Biochemist: The target is a DUF2147 domain-containing protein from Hyphomicrobiales, possibly just one domain of it: MNRRTSFLLAFPLAAAPGLAEASELAGVWARGDGKARVLVEQCGDDLCATNVWVRPGTRNERVGDTLVMDVDPVGPSRYEGRARDVRRGLTYSMEISLDGAAMETRGCILGKLICRSANWTSLN

The starting binder is a 121-residue nanobody: QVQLQESGGGLVQPGGSLRLSCAASGFTISNYIVSWVRQAPGEGREWVSVIIPAMDEIYYVDSVKGRFTIARDNVKNTLYLLMDSLKSDDTAVYYCAKVTIIPDGKTRTYWGQGTQVTVSS

Predicted structure:
Amino acid sequence: MNRRTSFLLAFPLAAAPGLAEASELAGVWARGDGKARVLVEQCGDDLCATNVWVRPGTRNERVGDTLVMDVDPVGPSRYEGRARDVRRGLTYSMEISLDGAAMETRGCILGKLICRSANWTSLN
Amino acid sequence: QVQLQESGGGLVQPGGSLRLSCAASGFTISNYIVSWVRQAPGEGREWVSVIIPAMDEIYYVDSVKGRFTIARDNVKNTLYLLMDSLKSDDTAVYYCAKVTIIPDGKTRTYWGQGTQVTVSS
């Protein structure tokens, strides 16, 4: 459709709505257990959360580990969809909630039989 | 072709023990999510225990924690369920399962034929 960019306030966005929603997840986040920091950024049509730092001695995580997230907004600062752990080959259902500089993520497999949650703080 | 053959079921008194076995062929059990699932008469299927190799994790339904142990023998390509302190509520057909989670997050499950466990005094 169609709304036009009028000239006067034209343009600041040229396009911003969907971008604005994606941008609130973007950035660097610290996991509440202190063991990882991730960069969330656009990757193709998805978002990628890539470990950019892992606390020395942490088992089963590596710098470069990536979740490919296909999530959609489902309410104010709430997202749902799927995440694929690239190295482990698992796909999770994913729920994400933001509250200011805090983020909560919940990933589940086998329906909601096996779930894990994490809390994150923005490092911007 | 994937085949799963369960054995080891039977009649046992409350408090007793059984070991179920599932011989797998057509895939390597160490590479896949594998599970025991049970179905009591007139009930739906219930996940009893799941091994998730990619996460090095084992799940048990709460009603069997501390009593049941899932294990693999990768040389024999066989999955086990060691059941101790059996209760009448454990009476069910027990199935071995290979579980695949497809990219959309849904599960695809291949089942064996099942083995009956009956706990009766």

What is the site like?

Structural biologist: Target strands supply R82, R84, L90, T91, Y92, I109, L113 and I114, and loops add R88 and L110. Numbering runs sequentially along each chain, without an antibody scheme. All structures and binding effects here are computed predictions, not laboratory measurements. Each candidate is made from the template, the best binder so far.

Biochemist: Does T107F make a better or a worse binder?

Structural biologist: A worse one, by prediction. T107 in CDR3 rests against target L110. With phenylalanine there is no reliable binding pose, perhaps because the ring needs too much room.

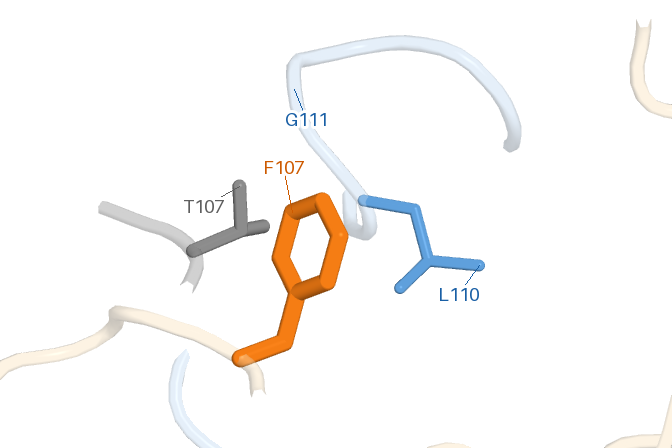
T107F beside target L110 and G111, with the old side chain gray, the new one orange and target residues blue. Here and below, any dashes link polar atoms that lie close in one sampled model; only those that persist from model to model count as bonds in the text.

Biochemist: Will I101S let the binder engage more strongly?

Structural biologist: No, less strongly, as modelled. I101 in CDR3 packs against target I109, whereas the serine variant cannot be placed with confidence. A small polar group probably cannot replace that hydrophobic contact.

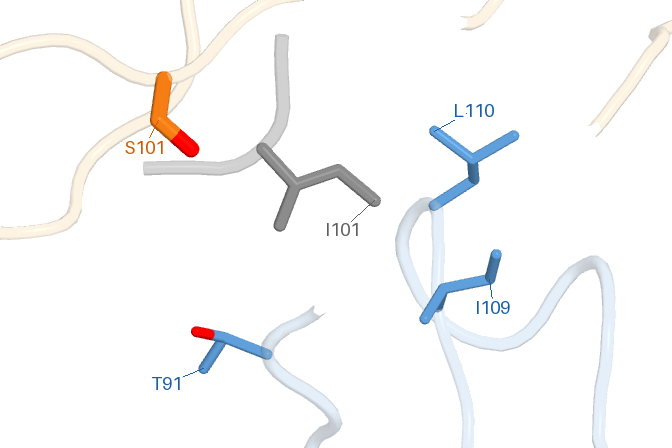
I101S overlaid on the template's pose, with target T91, I109 and L110.

Biochemist: Is binding gained or reduced with P103A?

Structural biologist: Predicted binding is reduced. P103 in CDR3 only grazes target R82 and T91, so contacts hardly explain why alanine leaves the pose uncertain. Proline's rigidity may help shape the loop.

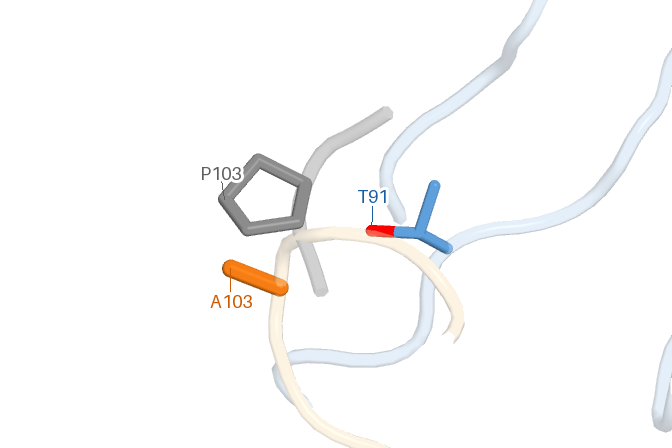
P103A beside target T91.

Biochemist: Does M55N/E57D reduce affinity?

Structural biologist: Yes, it lowers predicted affinity. In CDR2, M55 lies against target L90 and R116, and E57 forms a salt bridge with that arginine. The candidate has no dependable pose. Asparagine gives up hydrophobic surface and aspartate shortens the acid's reach, so either could be responsible.

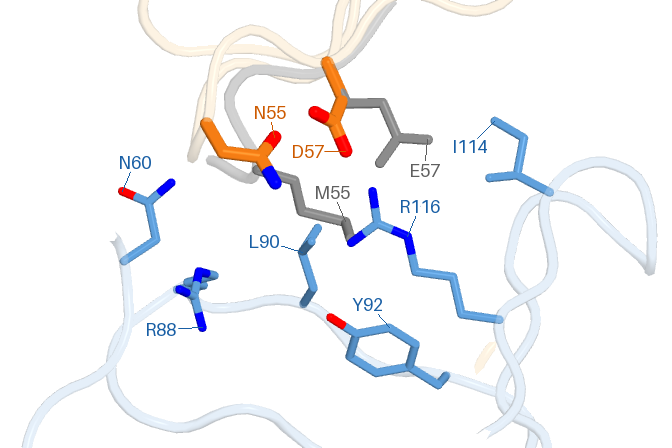
M55N/E57D overlaid on the template's pose, near target L90, I114 and R116.

Biochemist: How would you categorise D104Y: affinity-enhancing, affinity-reducing or neutral?

Structural biologist: Affinity-reducing, in the prediction. D104 in CDR3 just brushes target R82, and tyrosine leaves the placement unresolved. A negative charge near that arginine may help despite the scant contact.

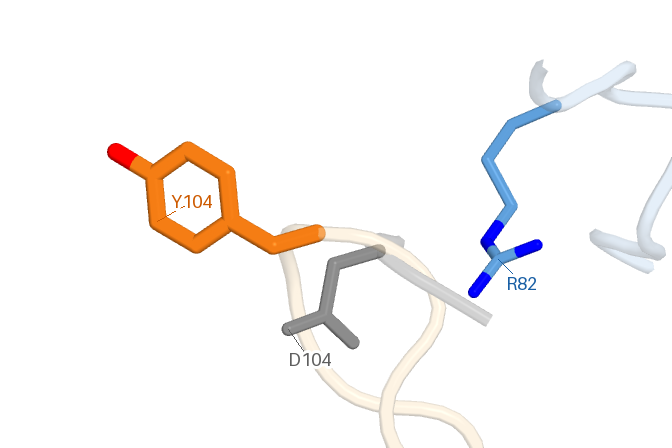
D104Y beside target R82.

Biochemist: Is the binder better or worse with P103Y?

Structural biologist: Predicted to be worse. Proline's light contact with target R82 and T91 gives way to an uncertain pose. Both small and large replacements lose, which suggests backbone shape matters more than size here.

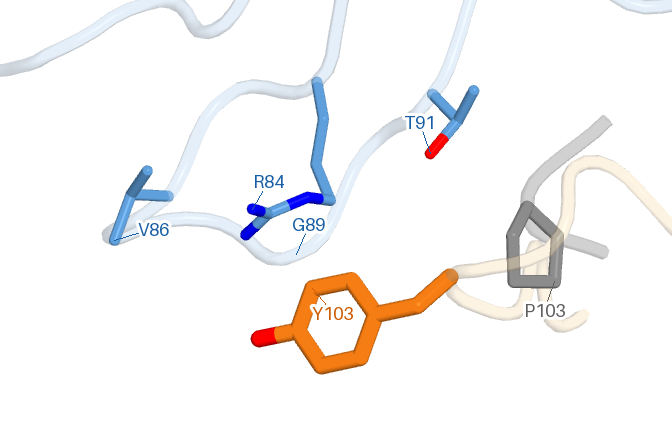
P103Y among target R84, V86, G89 and T91.

Biochemist: Will E57F strengthen engagement?

Structural biologist: Yes, modelled binding is stronger, and this candidate becomes the template. The salt bridge to target R116 goes, and F57 settles against target I114. Covering that hydrophobic side chain is plausibly worth more than a charge pair that competes with water.

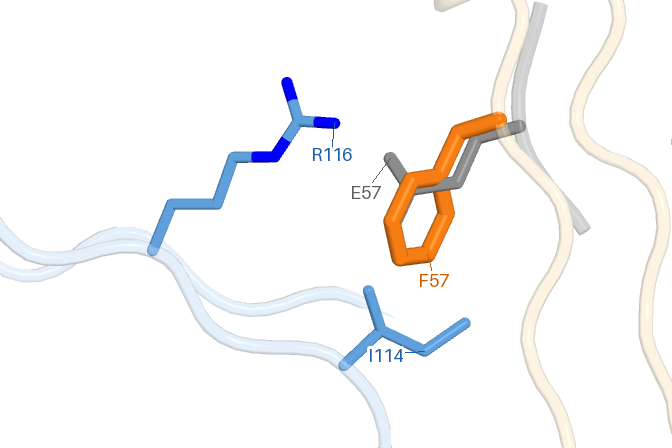
E57F with target I114 and R116.

Biochemist: Does V50F gain or lose binding?

Structural biologist: It loses a great deal, by prediction. In the template, V50 of CDR2 nestles against target L110 and I114. No trustworthy pose emerges with phenylalanine, which may overfill the space.

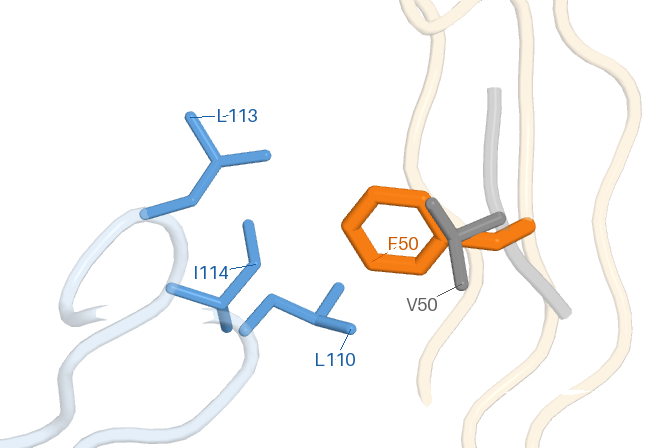
V50F with target L110, L113 and I114.

Biochemist: Does I101S reduce affinity with F57 present?

Structural biologist: Yes, predicted affinity falls sharply. Isoleucine still meets target I109, and serine again leaves the pose in doubt. F57 apparently cannot compensate.

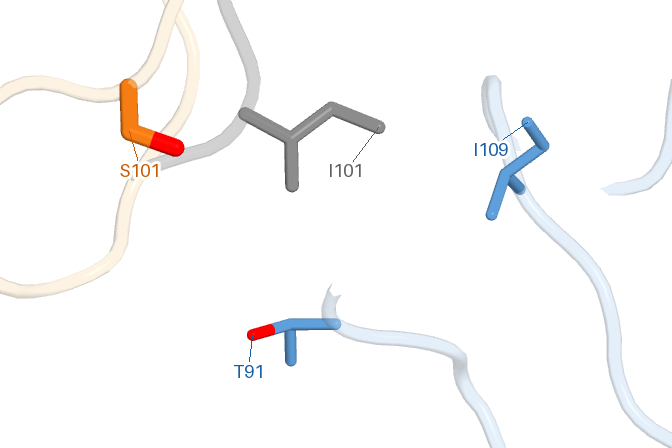
I101S overlaid on the template's pose, with target T91 and I109.

Biochemist: Which category does Y59I fall into?

Structural biologist: Strongly affinity-reducing, as computed. Y59 in CDR2 spans target L113 and I114, while the isoleucine variant has no reliable placement. Hydrophobicity alone seems insufficient, and the ring's reach may matter.

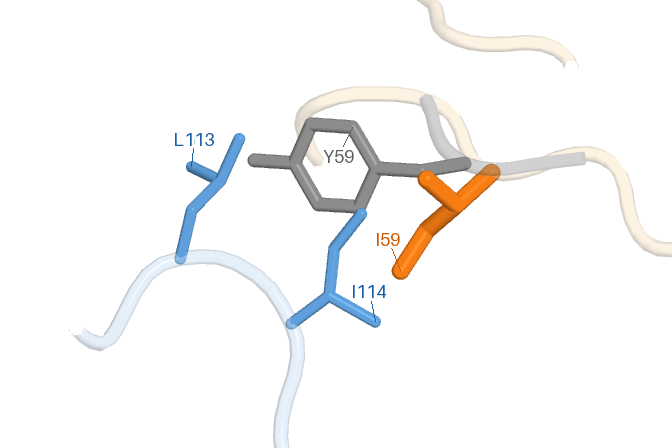
Y59I overlaid on the template's pose, with target L113 and I114.

Biochemist: Does I33F/F57Q give a better or a worse binder?

Structural biologist: A far worse one, in the prediction. I33 in CDR1 skims target L90, and F57 covers target I114. The new contacts are uncertain. Crowding at 33, loss of the ring at 57, or both could explain it.

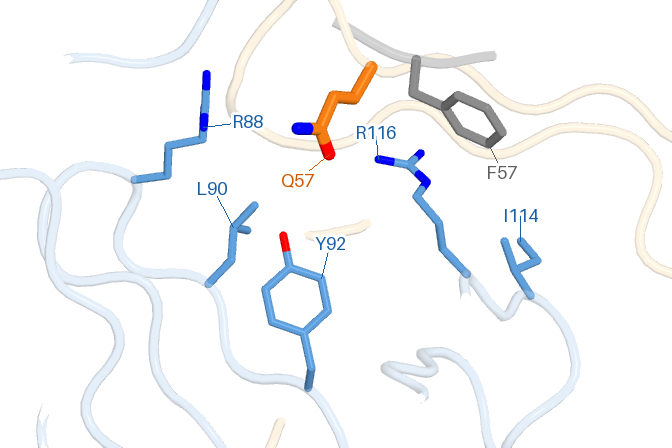
The F57Q edit of this pair, near target L90, I114 and R116.

Biochemist: Will I101T make the binder hold more tightly?

Structural biologist: No, it is expected to hold much less tightly. Threonine branches like isoleucine but is smaller and polar, and it yields no convincing pose. Together with serine, this suggests target I109 needs a hydrophobic partner.

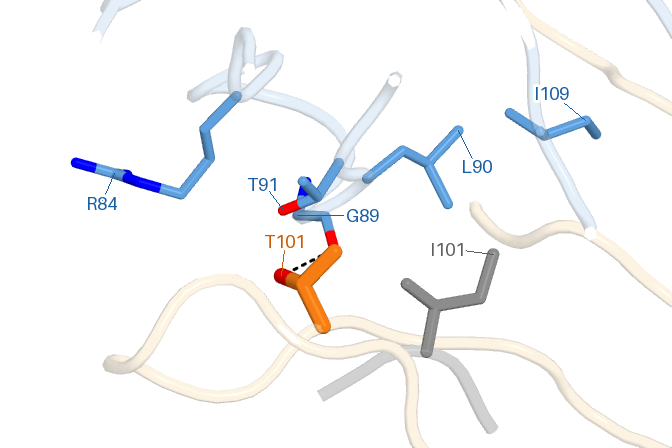
I101T near target L90, T91 and I109.

Biochemist: Is binding gained or reduced with M55L?

Structural biologist: Gained, by prediction, so L55 joins F57 in the template. M55 touches target L90, Y92 and R116, whereas leucine keeps only L90. The contacts alone don't explain the gain, though a less flexible side chain may cost less to fix in place.

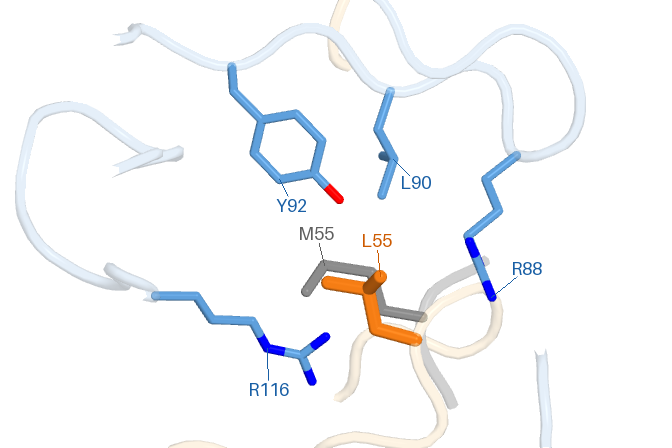
M55L with target R88, L90, Y92 and R116.

Biochemist: Does L55Y/F57Q lower affinity?

Structural biologist: Yes, computed affinity drops steeply. The binder residues covering target L90 and I114 both change, and the pose becomes unreliable. Tyrosine may be too bulky and glutamine too polar, but neither is assessed alone.

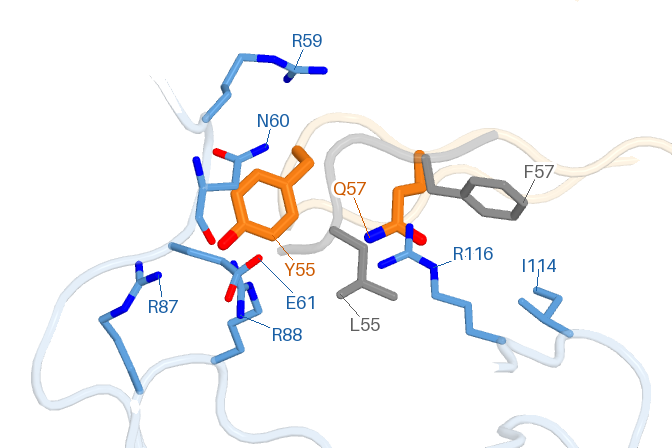
L55Y/F57Q overlaid on the template's pose, near target N60, R88, I114 and R116.

Biochemist: How would you classify L55E?

Structural biologist: As heavily affinity-reducing, in the model. Leucine lies against target L90, while glutamate gives no credible pose. Despite the target's nearby arginines, this spot seems to prefer a nonpolar side chain.

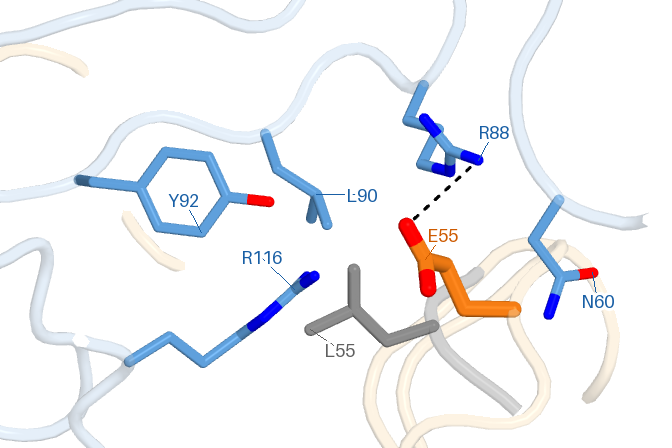
L55E near target R88, L90, Y92 and R116.

Biochemist: Is A54Q/I102Y a better or a worse binder?

Structural biologist: Better, as predicted, and both edits enter the template. A54 in CDR2 contacts target L90 and makes a backbone hydrogen bond to target R88. Glutamine keeps the packing without that bond. In CDR3, residue 102 only grazes target T91, before and after. These contacts don't account for the gain, and neither edit can take sole credit.

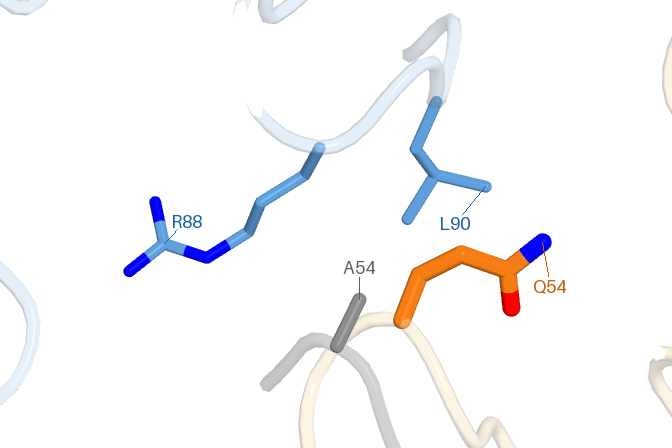
The A54Q edit of this pair, with target R88 and L90.

Biochemist: Will F57E/V99Y let it engage more strongly?

Structural biologist: No, less strongly by prediction, so the template stays. E57 regains the salt bridge to target R116 at the expense of packing against I114. Residue 99 in CDR3 touches target L110 either way. Elsewhere, binder V50 loses target L110 and binder Y59 loses target L113. The hydrophobic patch seems less well covered, though the edits' effects cannot be separated.

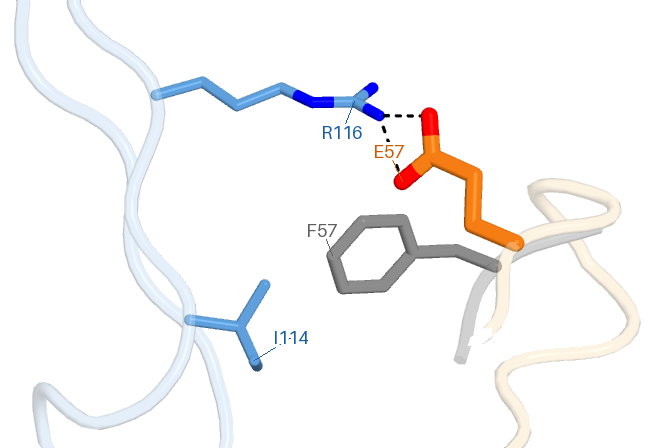
The F57E edit of this pair, with target I114 and R116.

Biochemist: Which candidate ranks highest overall?

Structural biologist: The one carrying A54Q/M55L/E57F/I102Y. It is predicted to bind far better than the start, with a confidently modelled interface: QVQLQESGGGLVQPGGSLRLSCAASGFTISNYIVSWVRQAPGEGREWVSVIIPQLDFIYYVDSVKGRFTIARDNVKNTLYLLMDSLKSDDTAVYYCAKVTIYPDGKTRTYWGQGTQVTVSS

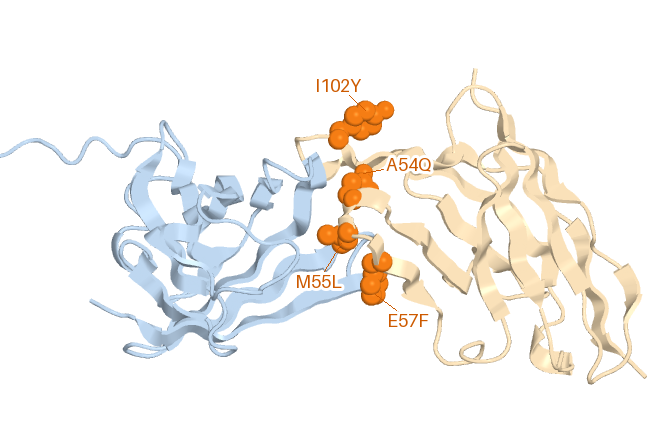
The final complex, with the target pale blue, the binder pale orange and side chains differing from the start as orange spheres.

Biochemist: So what does this target want from a binder?

Structural biologist: The predictions favor well-fitted hydrophobic coverage. Binder W47 and Y59 meet target L113, while I52, F57 and Y59 cover target I114. V50 and V99 meet target L110, I52 and I101 meet target I109, and Q54 and L55 meet target L90. In CDR3, P103 rests against target R84, and backbone hydrogen bonds link P103 to target T91 and D104 to target R82.

Among the side chains compared, they favor aromatic rings at 57 and 59, leucine at 55, isoleucine at 101 and compact residues at 50 and 107. They also favor keeping P103 and D104, and taking Q54 and Y102 as a pair. They argue against polar replacements at 101, glutamate at 55, phenylalanine at 50 or 107, and trading the ring at 57 for a salt bridge.